Researcher: The target is the heterocyst frequency control protein PatD from Leptolyngbyaceae: MENAQANQPLTPELIRHLLANAAHFTAFEAEPTPLMSTYRRLMEIYCVIKAGGIEAQREVAHRLEATERAALLAEIQTLAAQPSMESRVRALQQEIWELEQSVASRLNYLDTIDVQEAAIVQRCLPEIDAYFKALGPAR

The starting nanobody, numbered sequentially along its chain, is: EVQLQASGGGLVQAGGSLRLSCAASRSILLVYTMGWYRQAPGKQRELVASIFFGGFTIYPDSVKGRFAISRDNAENTVYLQMNSLKPEDTAVYYCNTQTFSGKDFWGQGTQVTVSS

Folding the sequences together gives this model.
């Protein structure tokens, strides 16, 4: 019995099916069906590829963290000599912690992307790009 | 800690248009979704539009074809273009963001009133 690892891997045929029926999968649901979840996985992988790929997105996440941490630390350094600013300094320290958690969550998300599925989505880019071009930008 | 500022509400005649804006205090590259919700008096808050970090969008049937969500990553801003407005669209509109860790942040509402 092979149910323990049931997973609907992305194939070119499945990608075409999901795009052809996208109206059924773009509705907001608190409990998405397996095909809705698969459509979201397709869209998430597509977005990562269009943004330059998994490694580029890791680099972006690290760069954003470094930039925003440096700004928060600089503000803390400016305020730390002022005893009246102690609670603002603690708030800035909390912001650093929250920034680090947010970046860690994004990096963890990137770690979940299957590189073999990403390669399949990469090969299907012309079809996926054509689908989004046909929808047009919402201006 | 993500602060959202919504603007663009107002009074408009039925059939008219409005554009709402929601400016975020931090890079929207750090969020998973941004969206718009609305709440009429005595009713529950309901989703109006959502945009995921990669750009795909979700709408309920009640607004599909009339409303369009978009974003500008460089300005950290999400927009809701509302066309063909009806009196039943009258509500307070709230913008929202959800992080990759599942935390939600909400803006203050902006009133939209559609007169017949």
């Amino acid at each position: 019995m092979e149910n323990a690892q049931a997973n609907q891997p992305l194939t070119p045929e499945l990608i075409r099916h999901l795009l052809a029926n996208a109206a059924h999968f773009t509705a907001f649901e608190a409990e998405p069906t397996p095909l809705m979840s698969t459509y979201r996985r397709l869209m998430e992988i597509y977005c990562v590829i269009k943004a330059g790929g998994i490694e580029a997105q890791r680099e972006v996440a690290h760069r954003l963290e470094a930039t925003e941490r440096a700004a928060l630390l600089a503000e803390i350094q400016t305020l730390a000599a002022q005893p009246s600013m102690e609670s603002r300094v603690r708030a800035l320290q909390q912001e650093i912690w929250e920034l680090e958690q947010s970046v860690a969550s994004r990096l963890n998300y990137l770690d979940t992307i299957d590189v073999q599925e990403a390669a399949i989505v990469q090969r299907c880019l012309p079809e996926i790009d054509a689908y989004f071009k046909a929808l047009g930008p919402a201006r | 800690e993500v602060q959202l500022q919504a603007s663009g509400g107002g009074l408009v005649q039925a059939g008219g248009s409005l554009r709402l804006s929601c400016a975020a205090s931090r890079s929207i590259l750090l969020v998973y979704t941004m969206g718009w919700y609305r709440q009429a008096p005595g009713k529950q808050r309901e989703l109006v539009a959502s945009i995921f970090f990669g750009g795909f969008t979700i709408y309920p049937d009640s607004v599909k074809g009339r409303f369009a969500i978009s974003r500008d990553n460089a300005e950290n801003t999400v927009y809701l273009q509302m066309n063909s407005l009806k009196p039943e669209d009258t509500a307070v509109y709230y913008c929202n963001t959800q992080t990759f860790s599942g935390k939600d942040f909400w803006g203050q509402g902006t009133q939209v009133t559609v007169s017949s």

Modeller: All structures and effects on binding here come from computation, not from measurement.

Researcher: The first round makes Phe100Thr in the binder's CDR3. What happens?

Modeller: Phe100 rests against target Ser105, Arg106 and Tyr109. The mutation is predicted to impair binding, and no reliable pose emerges. Threonine is probably too small to cover that surface as an aromatic ring does.

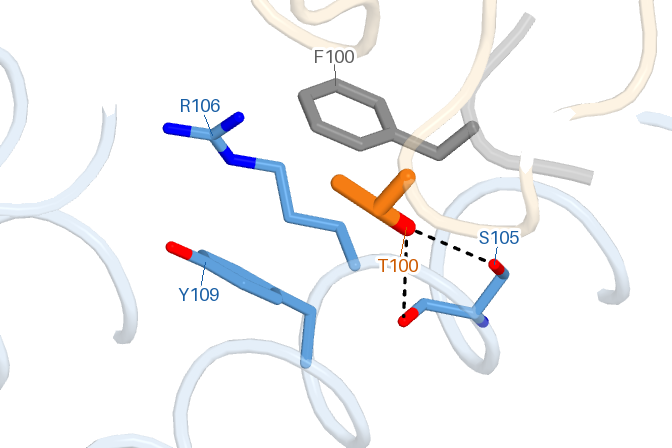
Phe100Thr is shown with the old side chain in gray, the new one in orange, and target Ser105, Arg106 and Tyr109 in blue. In every panel, a dashed line is a polar contact in that particular model; the text follows the consensus of the predictions, so the two can differ.

Researcher: What about Leu30Gln + Phe52Trp?

Modeller: Leu30 in CDR1 grazes a target patch including Leu99, Val103 and Arg106, while Phe52 in CDR2 has no stable contact. The pair ranks far worse than the starting design. Without a dependable pose, the contacts offer no explanation, and neither mutation can be singled out.

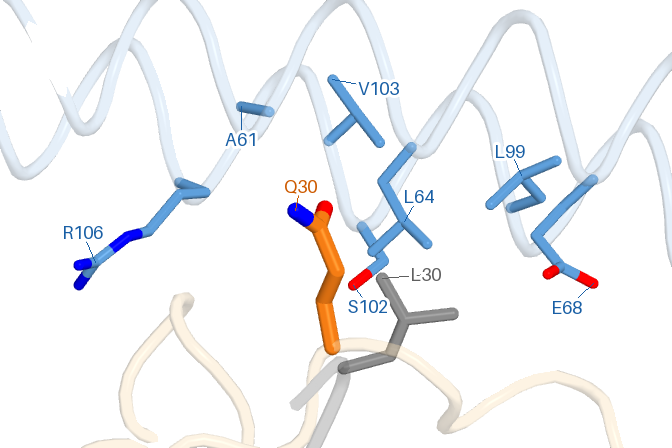
Leu30Gln is shown among target Leu64, Leu99, Val103 and Arg106.

Researcher: And Phe56Pro in CDR2?

Modeller: Phe56 lies against target Met43. Predicted affinity decreases, and the binder's placement is uncertain. Proline removes the aromatic ring and constrains the backbone, either of which could matter.

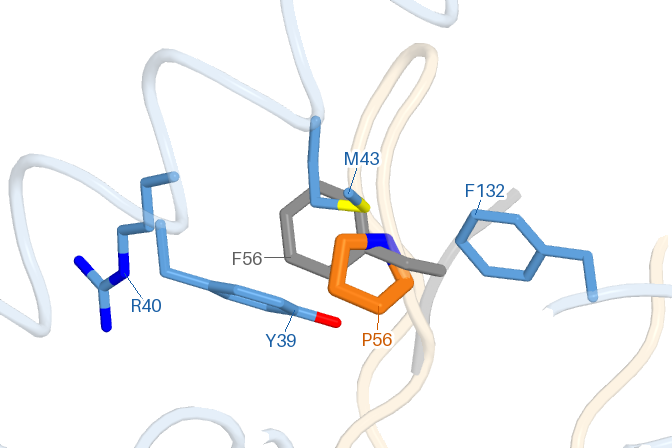
Phe56Pro is overlaid on the earlier pose near target Tyr39, Arg40, Met43 and Phe132.

Researcher: How does Leu29Ser + Ser101Leu fare?

Modeller: Leu29 touches target Leu64 and makes a backbone hydrogen bond to Arg106; binder Ser101 only brushes target Ser105. The variant underperforms in silico, with no trustworthy pose. Serine may give up useful hydrophobic packing, though the bulkier residue at 101 could also contribute.

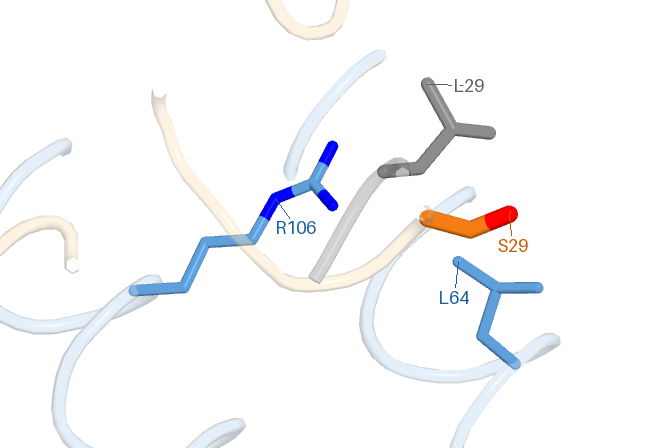
Leu29Ser appears beside target Leu64 and Arg106.

Researcher: What comes of Phe52Gly + Gly54Val + Ile58Lys?

Modeller: Phe52 has no consistent partner, Gly54 skims target Cys47, and Ile58 lightly meets target Thr26, Phe28 and Arg40. This combination is expected to reduce affinity sharply, and its contacts are unresolved. Adding one glycine and removing another might reshape CDR2, and lysine might be repelled by target Arg40.

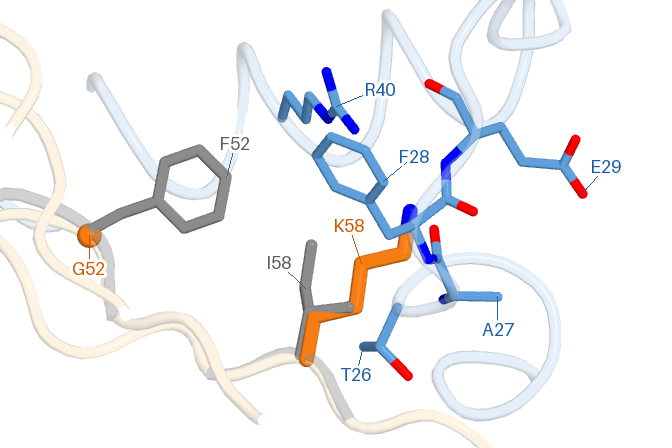
Ile58Lys + Phe52Gly is overlaid on the earlier pose near target Thr26, Phe28 and Arg40.

Researcher: And Phe56Trp + Thr57Asn + Ile58Tyr?

Modeller: Of these binder residues, only Phe56 packs firmly, against target Met43. The variant ranks far worse and cannot be placed reliably. Two enlarged side chains close together may be hard to accommodate.

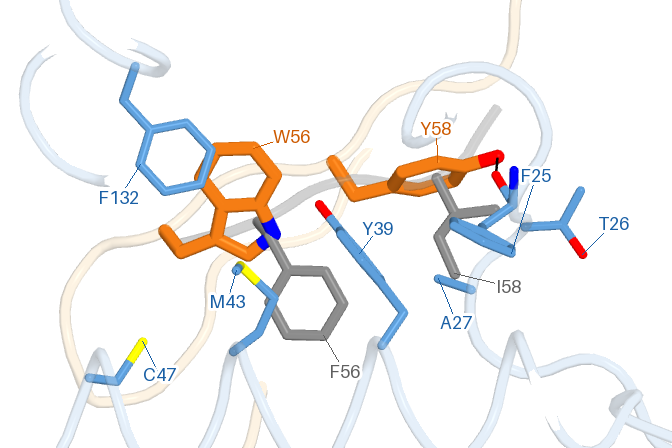
Phe56Trp + Ile58Tyr is shown with target Thr26, Tyr39, Met43 and Phe132.

Researcher: What does Phe100Asn + Ser101Arg + Lys103Arg do in CDR3?

Modeller: Phe100 covers target Ser105, Arg106 and Tyr109, whereas binder Ser101 and Lys103 make little or no contact. Predicted affinity decreases greatly, with no clear pose. As with threonine, losing the ring at 100 is a plausible cause, although this round does not isolate it.

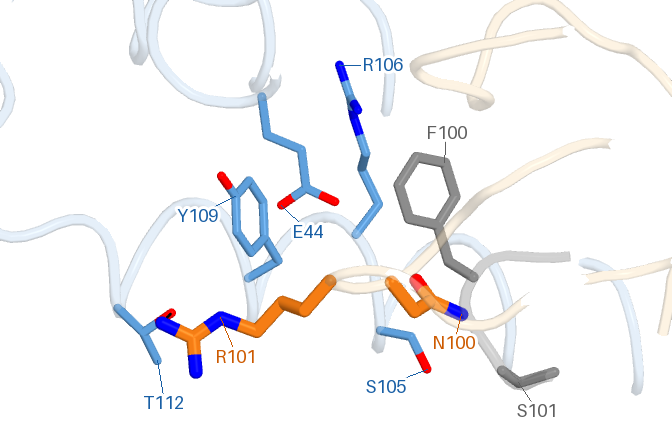
Phe100Asn + Ser101Arg appears near target Ser105, Arg106 and Tyr109.

Researcher: How about Phe56Asp?

Modeller: This replaces the ring lying on target Met43. It is predicted to impair binding, so the starting design remains the current lead. The new contacts are uncertain, but a short, charged side chain seems a poor partner for nonpolar methionine.

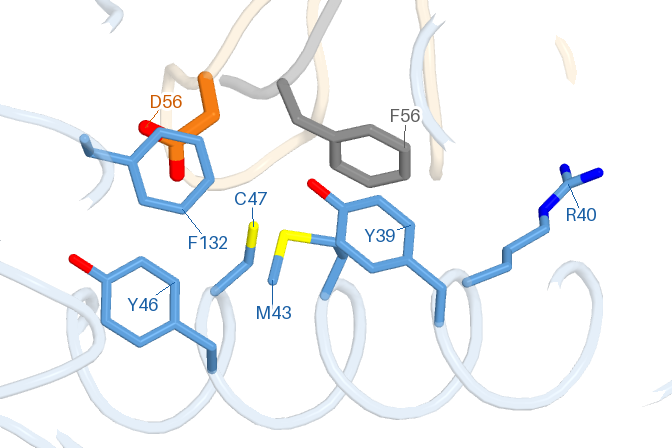
Phe56Asp is shown with target Met43, Tyr46, Cys47 and Phe132.

Researcher: What happens with Ser27Met + Leu30Gln + Tyr32Lys in CDR1?

Modeller: Ser27 brushes target Leu64 and Glu68, Leu30 sits loosely by target Val103 and its neighbours, and Tyr32 packs against and hydrogen-bonds to target Glu44. The variant outperforms the starting design in silico and becomes the current lead.

Lys32 forms a salt bridge with target Glu44 and touches Tyr109. Gln30 fits against target Ser102 and Val103 and hydrogen-bonds to Arg106, while Met27 finds no lasting partner. The pose shifts, bringing binder Phe53 onto target Gln57 and moving binder Phe56 from target Met43 to Cys47. Charge pairing and glutamine's polar amide plausibly help, but their contributions cannot be separated.

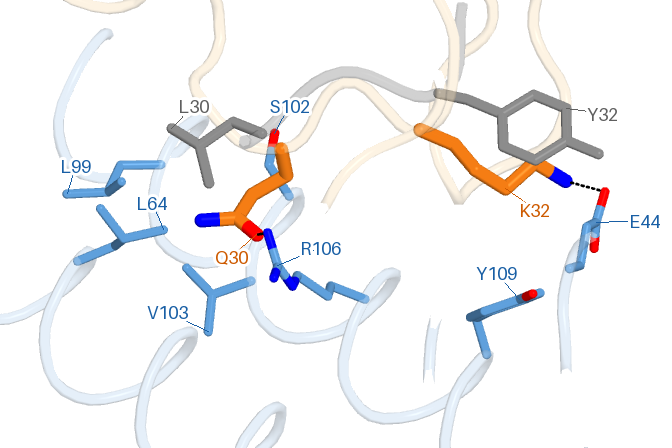
Leu30Gln + Tyr32Lys is shown with target Glu44, Ser102, Val103, Arg106 and Tyr109.

Researcher: On that design, what does Phe100Tyr do?

Modeller: Phe100 still rests on target Ser105, Arg106 and Tyr109. Tyrosine ranks far worse and yields no credible pose. It adds only a hydroxyl, so a polar group at the ring's tip may lack room or a hydrogen-bond partner.

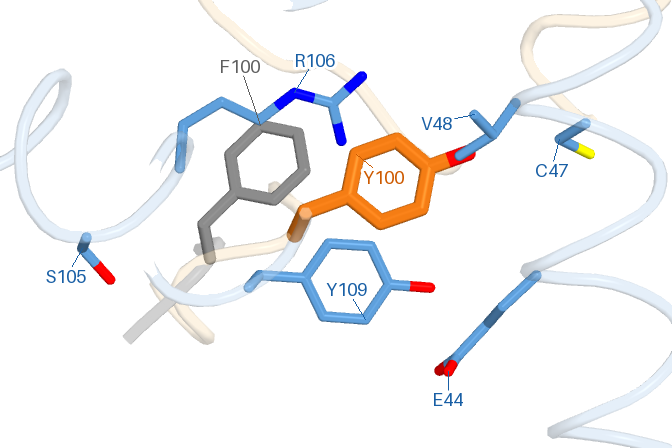
Phe100Tyr appears with target Glu44, Ser105, Arg106 and Tyr109.

Researcher: And Gly54Ala + Phe100Tyr?

Modeller: Gly54 just reaches target Ala51, and Phe100 has the same partners as before. The pair is predicted to impair binding severely, again without a settled pose. Tyrosine alone could account for this, and alanine does not rescue it.

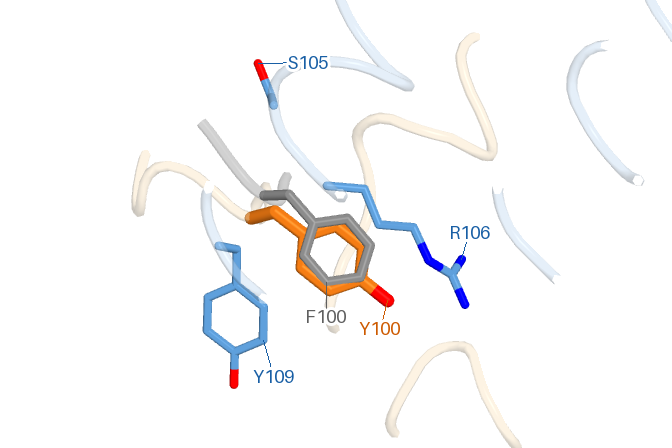
Phe100Tyr is overlaid on the earlier pose beside target Ser105, Arg106 and Tyr109.

Researcher: What about Arg26Lys + Phe52Asn + Phe53Leu?

Modeller: Arg26 forms a salt bridge with target Glu95. Phe52 now meets target Glu44 and Cys47, and Phe53 contacts target Val48, Gln57, Arg106 and Tyr109. Predicted affinity decreases steeply, and the new arrangement is unclear. Since lysine keeps the positive charge, losing both aromatic rings is the likelier cause.

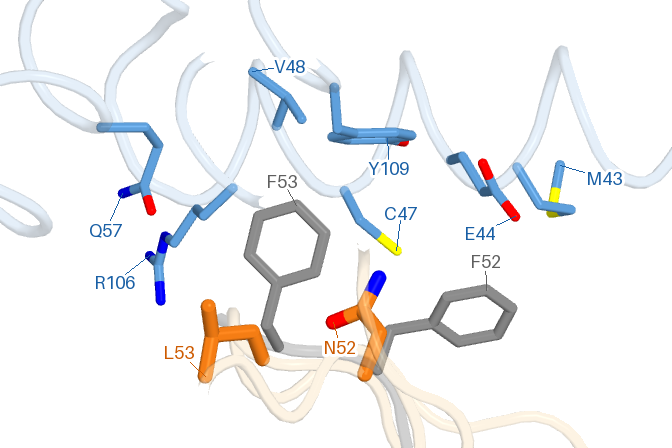
Phe53Leu + Phe52Asn is overlaid on the earlier pose near target Glu44, Cys47, Val48 and Tyr109.

Researcher: How does Thr57Ile + Phe100Trp fare?

Modeller: Thr57 has no stable contact, and Phe100 sits on target Ser105, Arg106 and Tyr109. The pair is expected to enhance affinity and is carried forward as the current lead.

Trp100 keeps those partners and adds packing and a backbone hydrogen bond with target Ser102. Ile57 remains unengaged. As the pose adjusts, binder Met27 and Leu29 reach target Thr67, and Leu29 makes a backbone hydrogen bond to target Glu68. Some packing is lost, including binder Phe52 on target Glu44. Tryptophan's broad, mostly nonpolar ring may cover the helix better without tyrosine's hydroxyl, though an indirect effect of Ile57 remains possible.

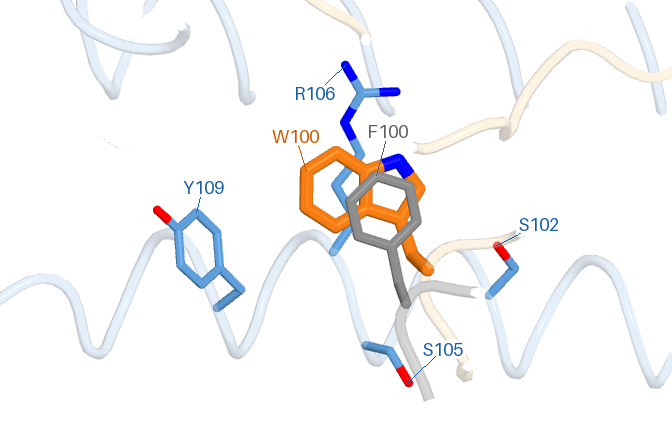
Phe100Trp is shown against target Ser102, Ser105, Arg106 and Tyr109.

Researcher: What follows from Leu29Ile + Gln30Tyr + Phe53Val?

Modeller: Leu29 lies along target Leu64, Thr67 and Glu68. Gln30 hydrogen-bonds to target Arg106 and the Ala61 backbone, with further backbone bonds to Glu68 and Ser102. Phe53 covers target Cys47 and Val48. The variant underperforms badly in silico.

In a shifted pose, Ile29 loses target Thr67 but gains a backbone bond to Ser102. Tyr30 touches target Leu99 and Ser102 without glutamine's hydrogen bonds, and Val53 scarcely reaches target Cys47. Losing both the polar network and the aromatic packing probably explains the decline.

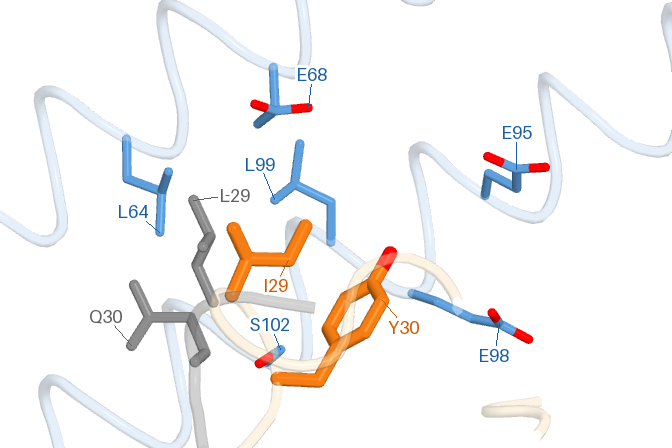
Gln30Tyr + Leu29Ile is shown near target Leu64, Glu68, Leu99 and Ser102, with the old binder overlaid on the new pose.

Researcher: And Phe56Trp alone?

Modeller: In the current lead, Phe56 only grazes target Cys47. The mutation ranks worse. Trp56 does pack against target Tyr46, Cys47 and Phe132, but binder Arg26 loses its salt bridges to target Glu68 and Glu95 and its contact with Leu72. The local gain appears to cost more elsewhere.

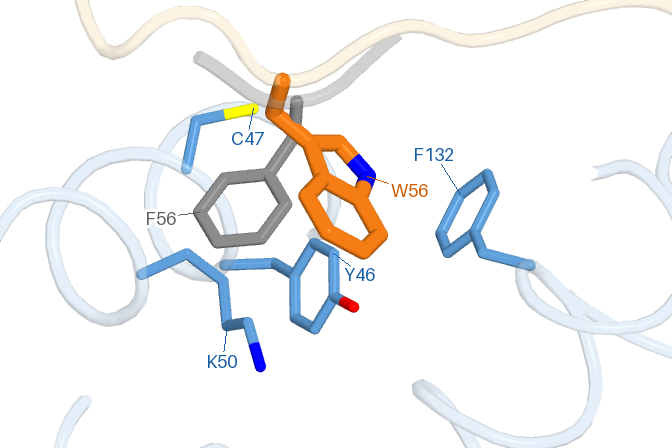
Phe56Trp appears among target Tyr46, Cys47, Lys50 and Phe132.

Researcher: And Phe52Trp alone?

Modeller: Phe52 has no persistent contact at this stage. The mutation is predicted to improve binding greatly, and this becomes the current lead. Trp52 spans target Met43, Glu44 and Cys47, suggesting that the larger ring reaches a surface that phenylalanine holds only inconsistently.

Elsewhere, binder Gln30 regains packing on target Ser102 and framework Gln44 hydrogen-bonds to target Glu29, while binder Met27 and Leu29 shed some packing. The same mutation ranks far worse with Leu30Gln on the starting design, so its value seems to depend on the surrounding sequence.

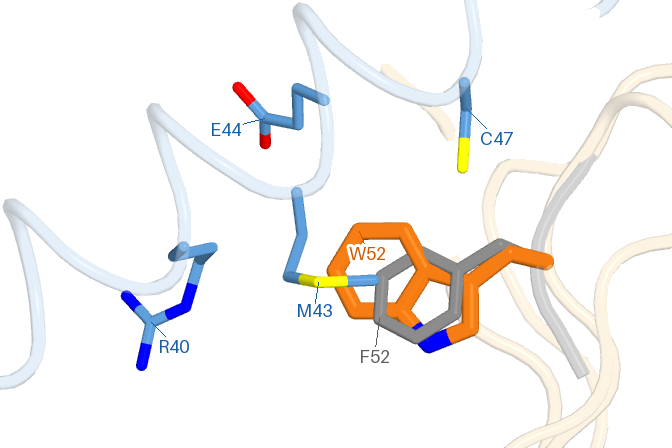
Phe52Trp is shown with target Arg40, Met43, Glu44 and Cys47.

Researcher: What does Ile28Asn + Phe56Asp do?

Modeller: Ile28 brushes target Glu68, and Phe56 now leans on target Tyr46 and Cys47. The pair is expected to reduce affinity substantially, with no reliable pose. That fits the earlier result for aspartate at 56, though Asn28 may add to the loss.

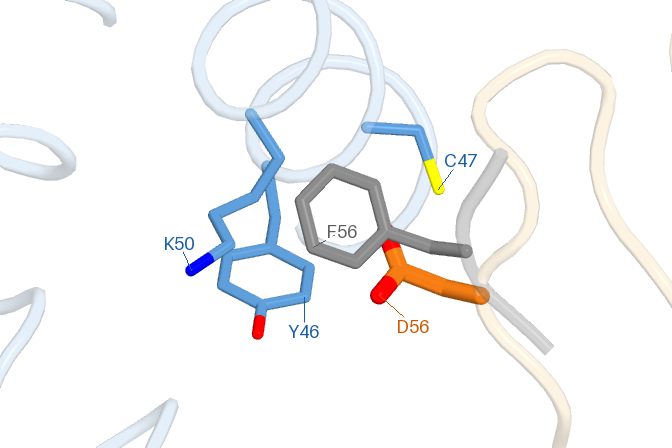
Phe56Asp appears beside target Tyr46, Cys47 and Lys50.

Researcher: Which design is best overall?

Modeller: The one carrying Ser27Met + Leu30Gln + Tyr32Lys + Phe52Trp + Thr57Ile + Phe100Trp. It ranks far better than the start, and its interface is predicted with confidence: EVQLQASGGGLVQAGGSLRLSCAASRMILQVKTMGWYRQAPGKQRELVASIWFGGFIIYPDSVKGRFAISRDNAENTVYLQMNSLKPEDTAVYYCNTQTWSGKDFWGQGTQVTVSS

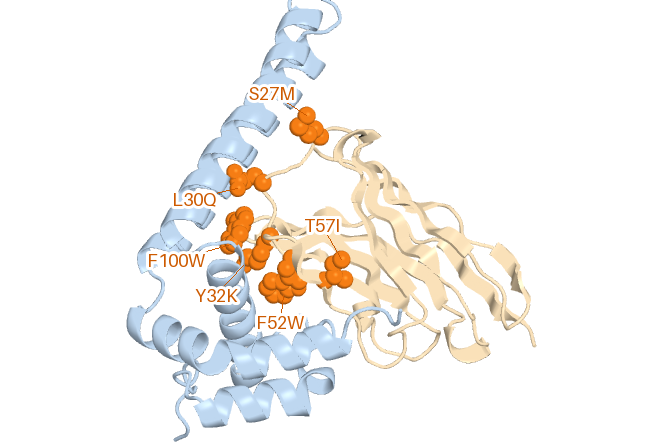
The final complex shows the target in pale blue and the binder in pale orange, with side chains that differ from the start as orange spheres.

Researcher: What does PatD want from a binder?

Modeller: The predictions favor aromatic side chains against its helices: binder Trp52 on target Met43, Glu44 and Cys47, supported by binder Phe53 and Phe56, and binder Trp100 across target Ser102, Ser105, Arg106 and Tyr109. Among the retained mutations, only Phe52Trp has its benefit isolated.

They also favor complementary chemistry in CDR1. Binder Lys32 pairs with target Glu44, and Arg26 with target Glu68 and Glu95. Gln30 supplies hydrogen bonds around target Arg106, and Leu29 gives nonpolar contact with target Leu64. Framework Tyr37 and Trp106 extend the interface onto target Phe28.

They disfavor small polar residues or tyrosine at binder position 100, and proline, aspartate or tryptophan at 56. Combinations that shrink Phe53 or residue 52 also rank far worse. Extra bulk is favored only at particular sites, where it fits without breaking salt bridges elsewhere.